Researcher: The starting design is a 63-residue minibinder, and its target is a 3H domain-containing protein from Clostridium.

Target sequence: MRAKGENIIATPDGYSLIEKNNRYRDVIVTKHSNEDLKREMEIIVKYGGIIEDVIISHSVYGEITGSIMVKNLNDLNKFLERYNSNDTIPLSMLTNGIHMHIISSIDKESMELIKKELKDEGFLI

Starting binder: SNSSEIRAEIATIKNLIKAIIRRIRRLLRSPDAKDPRTRRLIRRLAEVAEELAEILEELEKQQ

Predicted complex (target, then binder):
């Protein structure tokens, strides 16, 4: 795709090239208790962030990664509902600690606001 | 007192660095590898891995 034509095109892979090229993607690593997971994600979506991936590394279960595309509070609530309903060992114990997100925002300024609030809450490492 | 917590944190960070390297390799093999957004994401992943390696070094001094 040429840059001139790329700004407007919807593609078979389900994404507009404009949206791909215009969103500011970043990587964050957070550490917090399980009780703070919802608040971390709420901060991200509050500023228009999309949580594209969650990457968790566990000493016994290894790398756990998921493409989740959480864009708003409704998506977040559905995600948490699924996670909390799943097993004899809550998935929340697997997220109690350090994990990584790939997130995107409309622009760099929004990402800086997200990171500032996450840092102010003590979640960023 | 906190020795087992530090050991667990070290293991988690080592595994996360490995996961980052695997993600970088996957992105480098993708059809989008030359796309500027993908190249920036790869750079950010590499920077995060470097930051985690620095944290790892500090934690290992505490053992």
């Amino acid at each position: 795709m040429r840059a001139k034509g790329e700004n407007i095109i919807a593609t078979p892979d389900g994404y507009s090239l404009i949206e791909k090229n215009n969103r500011y993607r970043d990587v964050i690593v957070t550490k917090h208790s399980n009780e703070d997971l919802k608040r971390e994600m709420e901060i991200i979506v509050k500023y228009g962030g999309i949580i594209e991936d969650v990457i968790i590394s566990h000493s016994v279960y290894g790398e756990i990664t998921g493409s989740i595309m959480v864009k708003n509070l409704n998506d977040l609530n559905k995600f948490l509902e699924r996670y909390n309903s799943n097993d004899t060992i809550p998935l929340s114990m697997l997220t109690n600690g350090i994990h990584m997100h790939i997130i995107s925002s409309i622009d760099k300024e929004s990402m800086e606001l997200i990171k500032k609030e996450l840092k102010d809450e003590g979640f960023l490492i | 007192s906190n020795s087992s917590e530090i050991r667990a944190e070290i293991a988690t960070i080592k595994n996360l660095i490995k996961a980052i390297i695997r993600r970088i390799r996957r992105l480098l093999r993708s059809p989008d590898a030359k796309d500027p957004r993908t190249r920036r994401l790869i750079r950010r992943l590499a920077e995060v891995a470097e930051e985690l390696a620095e944290i790892l070094e500090e934690l290992e001094k505490q053992q």

How does it sit?

Modeller: Everything I say about binding, structures and outcomes alike, comes from computed predictions and not from measurement. Two binder helices lie against the target's strands. On the first, Thr12, Leu16 and Ile20 cover the target's Ile98, Val29 and Met100, while Glu9, Arg22 and Arg23 form salt bridges. On the second, Leu41, Leu45, Val48 and Leu52 rest along the target's Ile102, Val27 and Val29, with Arg37, Arg40 and Arg44 adding polar contacts. This design is our reference until a variant beats it.

Researcher: What does the first trial, L16Q with L45V, do?

Modeller: It is predicted to destabilize the complex severely, leaving no reliable pose. In the reference, Leu16 lies on the target's Val29 and Met100, and Leu45 on its Val27. Glutamine brings a polar amide to that greasy surface and valine shortens the reach, so either could be responsible.

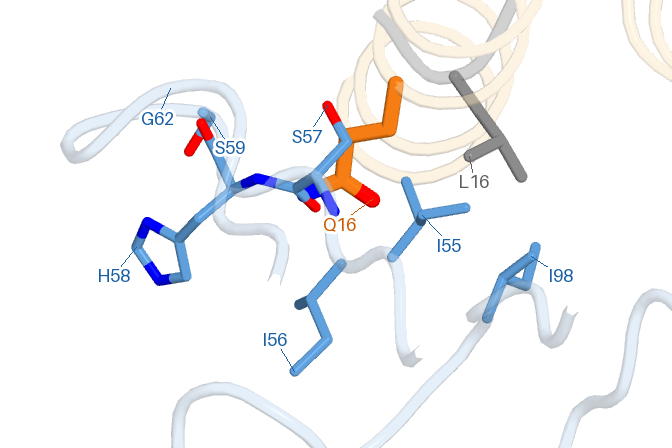
L16Q, superimposed on the earlier pose near the target's Ile56, Ser57 and Ile98, with the old side chain gray, the new one orange and target residues blue. Each close-up shows one of several predicted models, with close polar atoms joined by dashes; the text goes by what most predictions agree on, which may be fewer bonds.

Researcher: And R23E with R37L?

Modeller: That pair scores far below the reference, with no dependable placement. Binder Arg23 pairs with the target's Asp53 and hydrogen-bonds to its Thr65, so glutamate would put like charges together. Leucine also cannot make Arg37's side-chain hydrogen bond to the backbone of the target's Lys20.

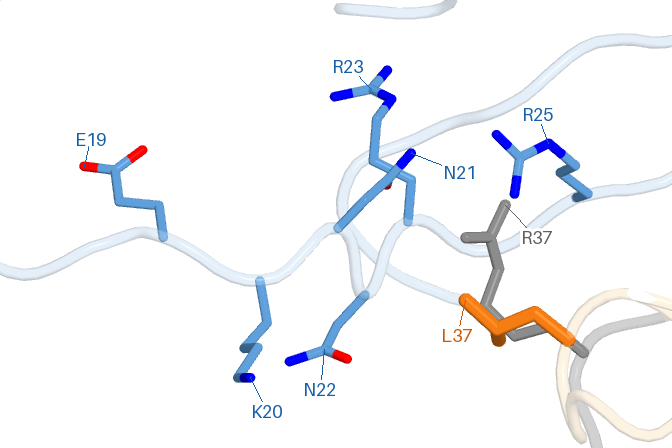
R37L beside the target's Lys20, Asn21 and Asn22.

Researcher: What about R44K and L52F?

Modeller: A large destabilization is predicted, and the pose becomes uncertain. Arg44 bridges to the target's Asp26 and hydrogen-bonds to its Val27 backbone. Lysine keeps the charge but has fewer hydrogen-bond donors, while phenylalanine may fit poorly where Leu52 meets the target's Val29.

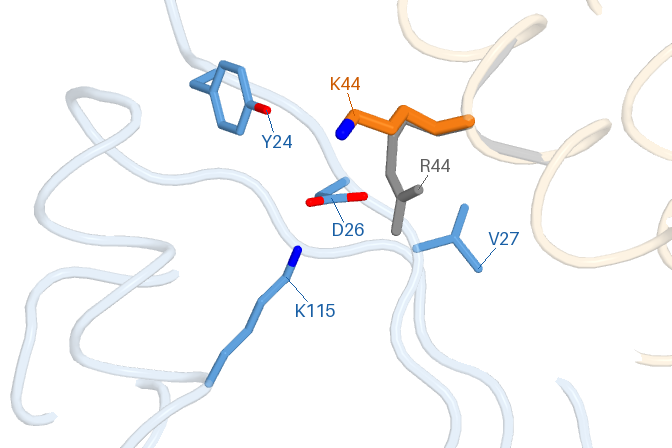
R44K with the target's Asp26, Val27 and Lys115.

Researcher: Suppose we take A19Q with L52A.

Modeller: The variant scores far below the reference and finds no convincing position. Ala19 sits against the target's Glu63, perhaps with little room to grow, and alanine at 52 probably falls short of the target's Val29.

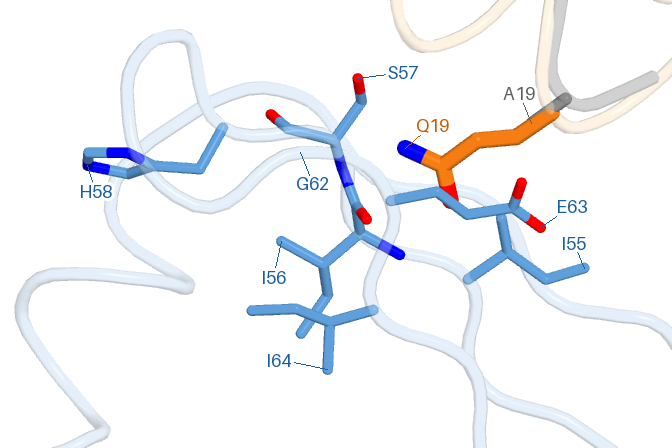
A19Q, overlaid on the earlier pose near the target's Ile55, Ser57 and Glu63.

Researcher: How do N15H and V48Y fare?

Modeller: They are predicted to destabilize the complex greatly, with no trustworthy arrangement. Asn15 only grazes the target's Ser57 to Ser59, whereas Val48 lies directly on its Val27. Tyrosine could crowd that contact, though histidine may contribute too.

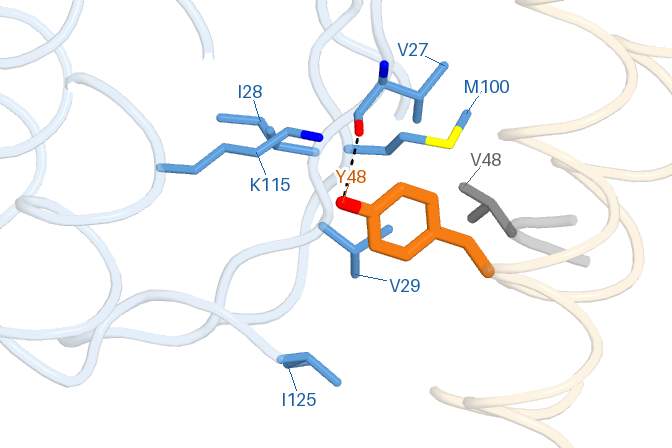
V48Y among the target's Val27, Val29 and Met100.

Researcher: Next is T12H with R37E.

Modeller: This scores below the reference. His12 keeps threonine's contact with the target's Ile98 and adds hydrogen bonds to the target backbone at Ser57 and Ile98. But Glu37 gives up arginine's hold on the target's Lys20 and Asn21, and the binder's Glu9 and Leu52 lose packing. New hydrogen bonds evidently don't guarantee a net gain.

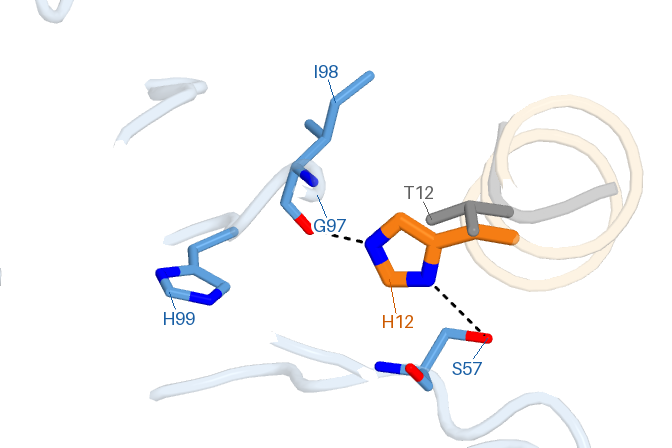
T12H near the target's Ser57 and Ile98.

Researcher: What happens with L41M and L45M?

Modeller: The prediction is a sharp destabilization, with no settled pose. The leucines touch the target's Ile102 and Val27, respectively. Methionine is still hydrophobic but is unbranched and more flexible, so shape may matter here as well as greasiness.

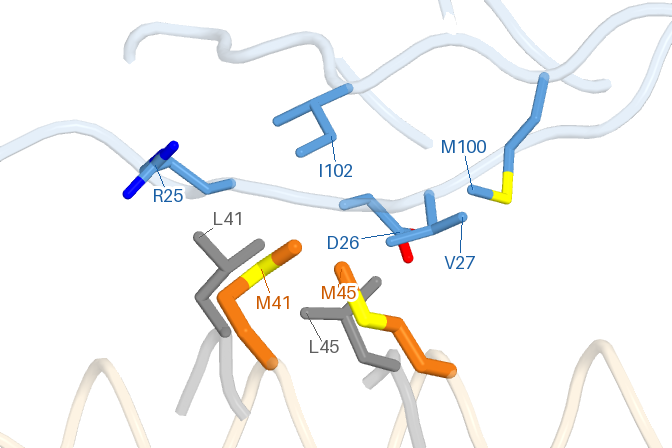
L41M and L45M facing the target's Val27, Met100 and Ile102.

Researcher: And A19R with D32K?

Modeller: Together they score far below the reference, without a credible binding mode. Arginine might pair with the target's Glu63, but it is much bulkier than the alanine lying there. Asp32, in a binder loop, has no lasting target contact, so any effect from it is probably indirect.

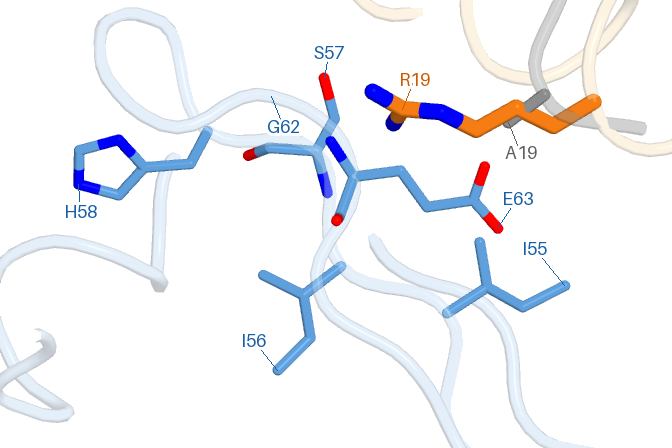
A19R beside the target's Ile55, Ser57 and Glu63.

Researcher: Where does R23H with L45I land?

Modeller: It scores below the reference and adopts a different pose. Neither new residue touches the target consistently, so the links from position 23 to the target's Asp53 and Thr65, and from 45 to its Val27, disappear. Histidine is shorter than arginine and mostly neutral, and isoleucine branches closer to the backbone than leucine. Either could loosen the fit.

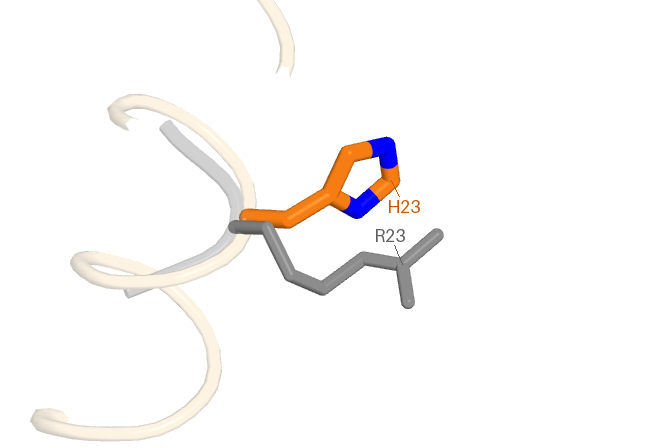
R23H with the two binders superimposed, and no target residue near enough to draw.

Researcher: What of L16D with R37F?

Modeller: These are predicted to destabilize the complex heavily. The binder sits differently, with neither new residue in steady contact. Aspartate would be costly to bury where Leu16 covers the target's Val29 and Met100, and phenylalanine cannot replace Arg37's hydrogen bond.

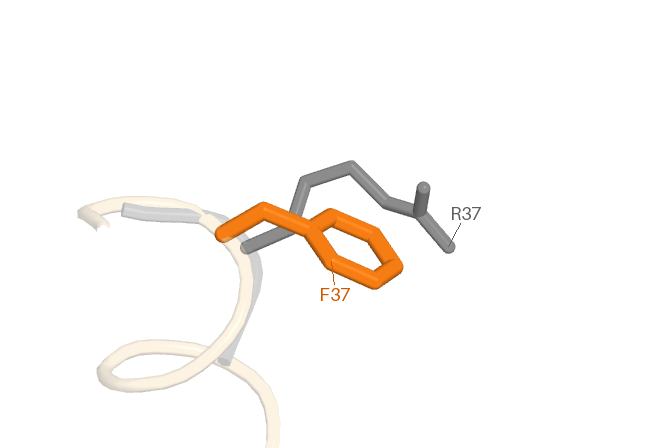
R37F in an overlay of the two binders, with no target residue within drawing range.

Researcher: How about E9F with R23H?

Modeller: This scores far below the reference, and its placement is unresolved. Glu9 pairs with the target's Lys31 and leans on its Ile98. Phenylalanine could provide packing but no charge, and His23 probably forfeits the salt bridge to the target's Asp53 as well.

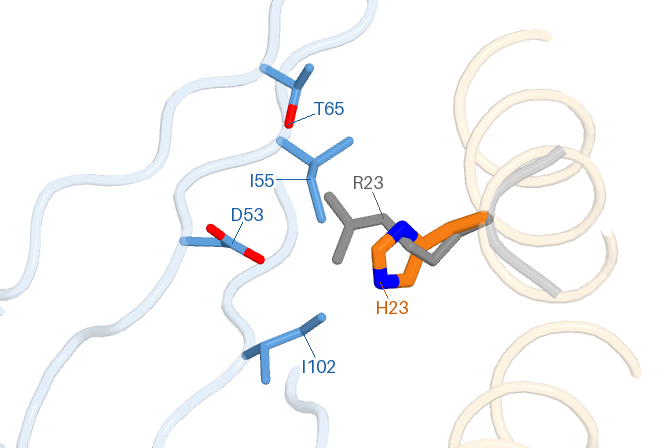
R23H, placed on the earlier pose near the target's Asp53, Ile55 and Thr65.

Researcher: Then R40W and V48F?

Modeller: A major destabilization is predicted, with no reliable docking. Arg40 lies on the target's Tyr24 and hydrogen-bonds to its Arg25 backbone, an arrangement tryptophan may not reproduce. Both variants with a ring at 48 fare badly, which hints at limited space over the target's Val27, although each carries another mutation.

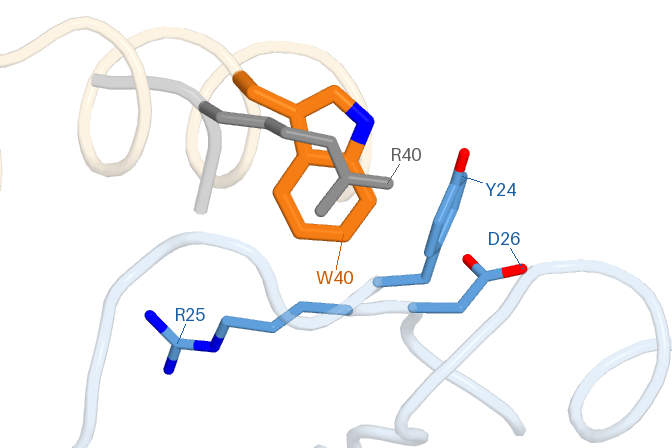
R40W next to the target's Tyr24, Arg25 and Asp26.

Researcher: What do R22L and D32E do?

Modeller: They score far below the reference, leaving the pose in doubt. Leucine removes Arg22's salt bridge to the target's Glu63, while D32E is a conservative change in a loop with no steady target contact. The lost bridge is a candidate, but the contacts don't establish the cause.

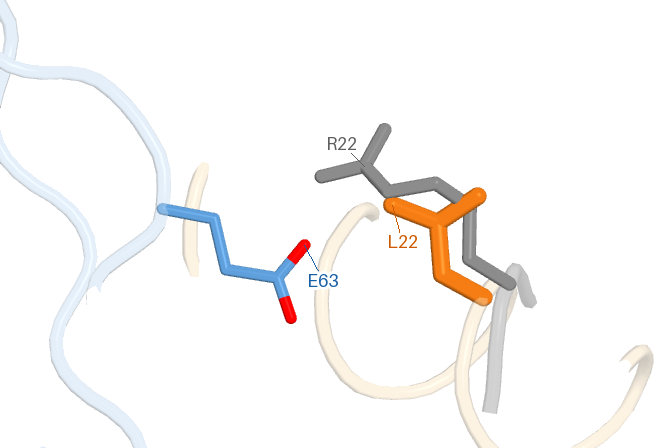
R22L, superimposed on the earlier pose beside the target's Glu63.

Researcher: And L41F with L45W?

Modeller: This pair is predicted to stabilize the complex greatly, and it becomes the reference. Leu41 reaches only the target's Ile102, whereas Phe41 also covers its Arg25, Asp26 and Val27. Trp45 keeps the contact with the target's Val27 and extends to Met100 and Ile102. The broad, rigid rings plausibly fill space that leucine leaves open over the strands. On the binder's first helix, Asn15 and Leu16 gain contacts with the target's Ser57, and Arg23 switches its salt bridge from the target's Asp53 to Glu63.

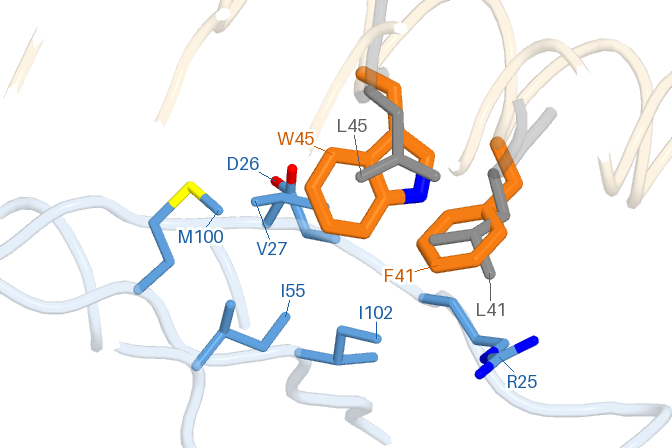
L41F and L45W against the target's Arg25, Asp26, Val27, Met100 and Ile102.

Researcher: On that background, what about E5R with R37I?

Modeller: It scores about level with the reference, so neither mutation is kept. Glu5 only brushes the target's Lys31 and Asn96, and Arg5 makes no lasting contact. Ile37 loses arginine's packing and hydrogen bond with the target's Asn21. That contact seems dispensable in this design, which cautions against blaming position 37 for the earlier losses.

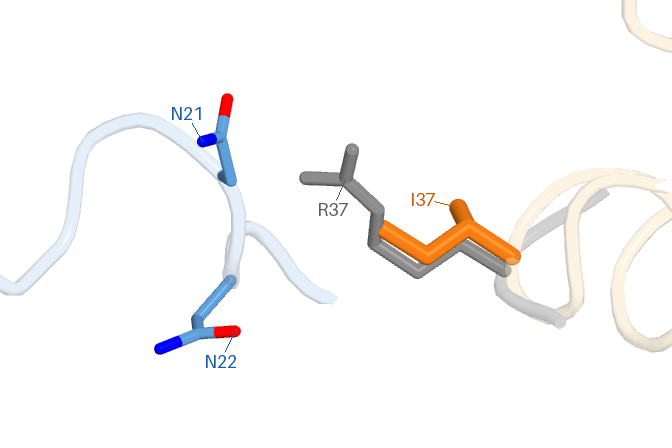
R37I near the target's Asn21 and Asn22.

Researcher: What comes of K18G and I55H?

Modeller: The variant scores above the reference and replaces it. Position 18 makes no steady target contact as either lysine or glycine, and binder His55 touches the target's Ile125 just as isoleucine does. Elsewhere, Asn15 now packs against the target's Ser57, trades its earlier hydrogen bond there for a backbone one, and gains a hydrogen bond to Ser59. Leu16 loses its contact with that Ser57, and Arg22 its bridge to the target's Glu63. The contacts at the mutated sites don't explain the gain, and neither mutation can take the credit alone.

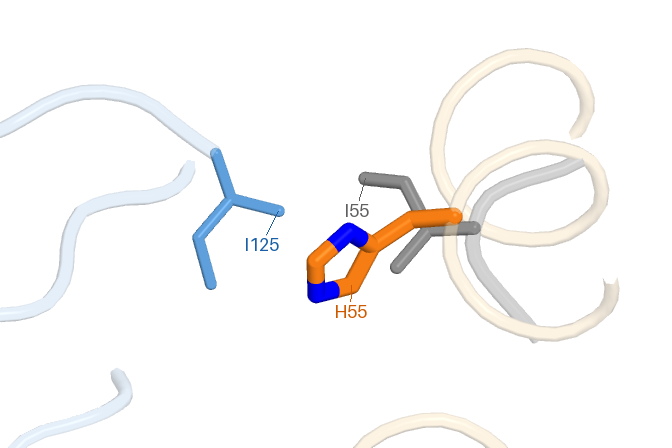
I55H beside the target's Ile125.

Researcher: Now R22K with F41V?

Modeller: That is predicted to destabilize the complex substantially, and the pose shifts. Lys22 bridges to the target's Glu63, which Arg22 only skims in this reference. But Val41 leaves phenylalanine's site for the target's Leu17 and Ile18, and the binder's Asn15, Arg23 and Arg37 lose hydrogen bonds. The ring probably helps hold the binder in register.

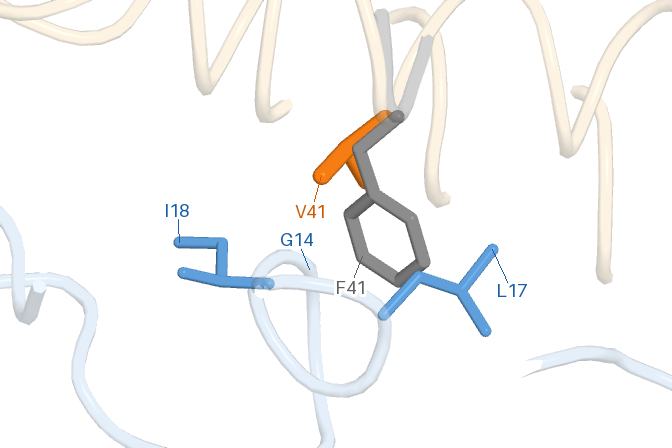
F41V with the binders superimposed, near the target's Gly14, Leu17 and Ile18.

Researcher: And F41L with W45L?

Modeller: Restoring the leucines scores far below the reference. Leu41 touches only the target's Arg25, and Leu45 only its Val27. Binder Leu16 loses the target's Ile56 and Met100, and Asn15 its hydrogen bond to the target's Ser59. Salt bridges from Arg22 and Arg23 to the target's Glu63 and Asp53 return without making up the difference. This supports the aromatic pair as the main source of the gain, without dividing the credit between them.

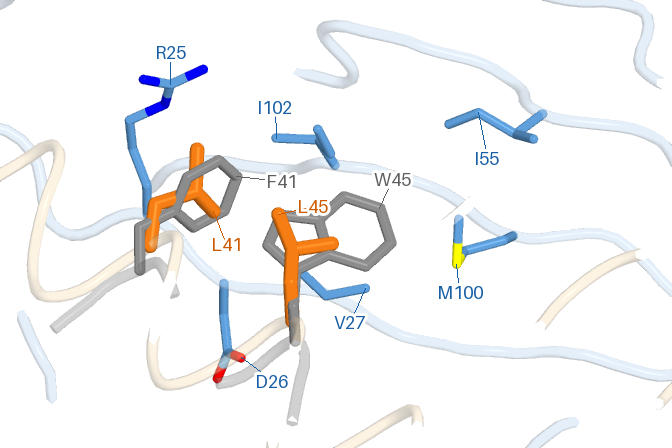
F41L and W45L opposite the target's Arg25, Val27, Met100 and Ile102.

Researcher: Which design is best overall?

Modeller: The one carrying K18G, L41F, L45W and I55H. It scores far above the start, and its interface is predicted with confidence.

Final binder: SNSSEIRAEIATIKNLIGAIIRRIRRLLRSPDAKDPRTRRFIRRWAEVAEELAEHLEELEKQQ

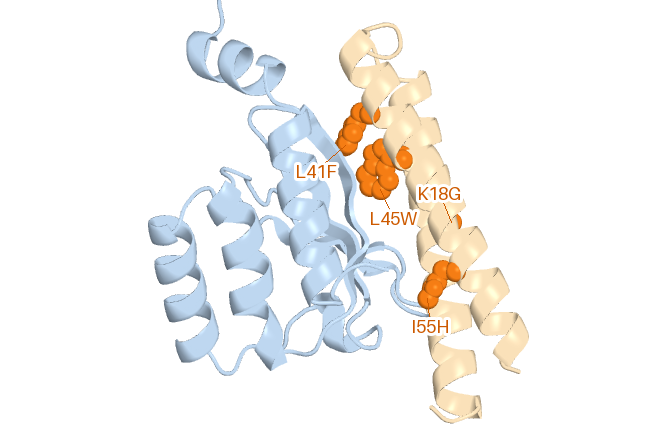
The whole final complex, with the target pale blue, the binder pale orange and side chains that differ from the start as orange spheres.

Researcher: So what does this target want from a binder?

Modeller: The predictions favor broad hydrophobic coverage of its Val27, Met100 and Ile102, with aromatics at binder positions 41 and 45 working best as tested, Phe41 beside Trp45. Around them, the best design keeps aliphatic Leu16, Ile20, Val48 and Leu52, with Thr12 on the target's Ile98 and His55 on its Ile125.

The modelled interface also has matched polar partners. Binder Glu9 pairs with the target's Lys31, Arg44 with its Asp26, and Arg23 and Arg26 with its Glu63, while Asn15 hydrogen-bonds to its Ser57 and Ser59. Arg37 appears less important.

The predictions argue against aliphatic replacements for the two rings, polar residues at 16, rings at 48, long side chains at 19 and losing arginine at 23. Those warnings all come from paired mutations, so they are tentative for any single position. Above all, the predictions favor preserving the packing over the strands, since added salt bridges do not make up for losing it.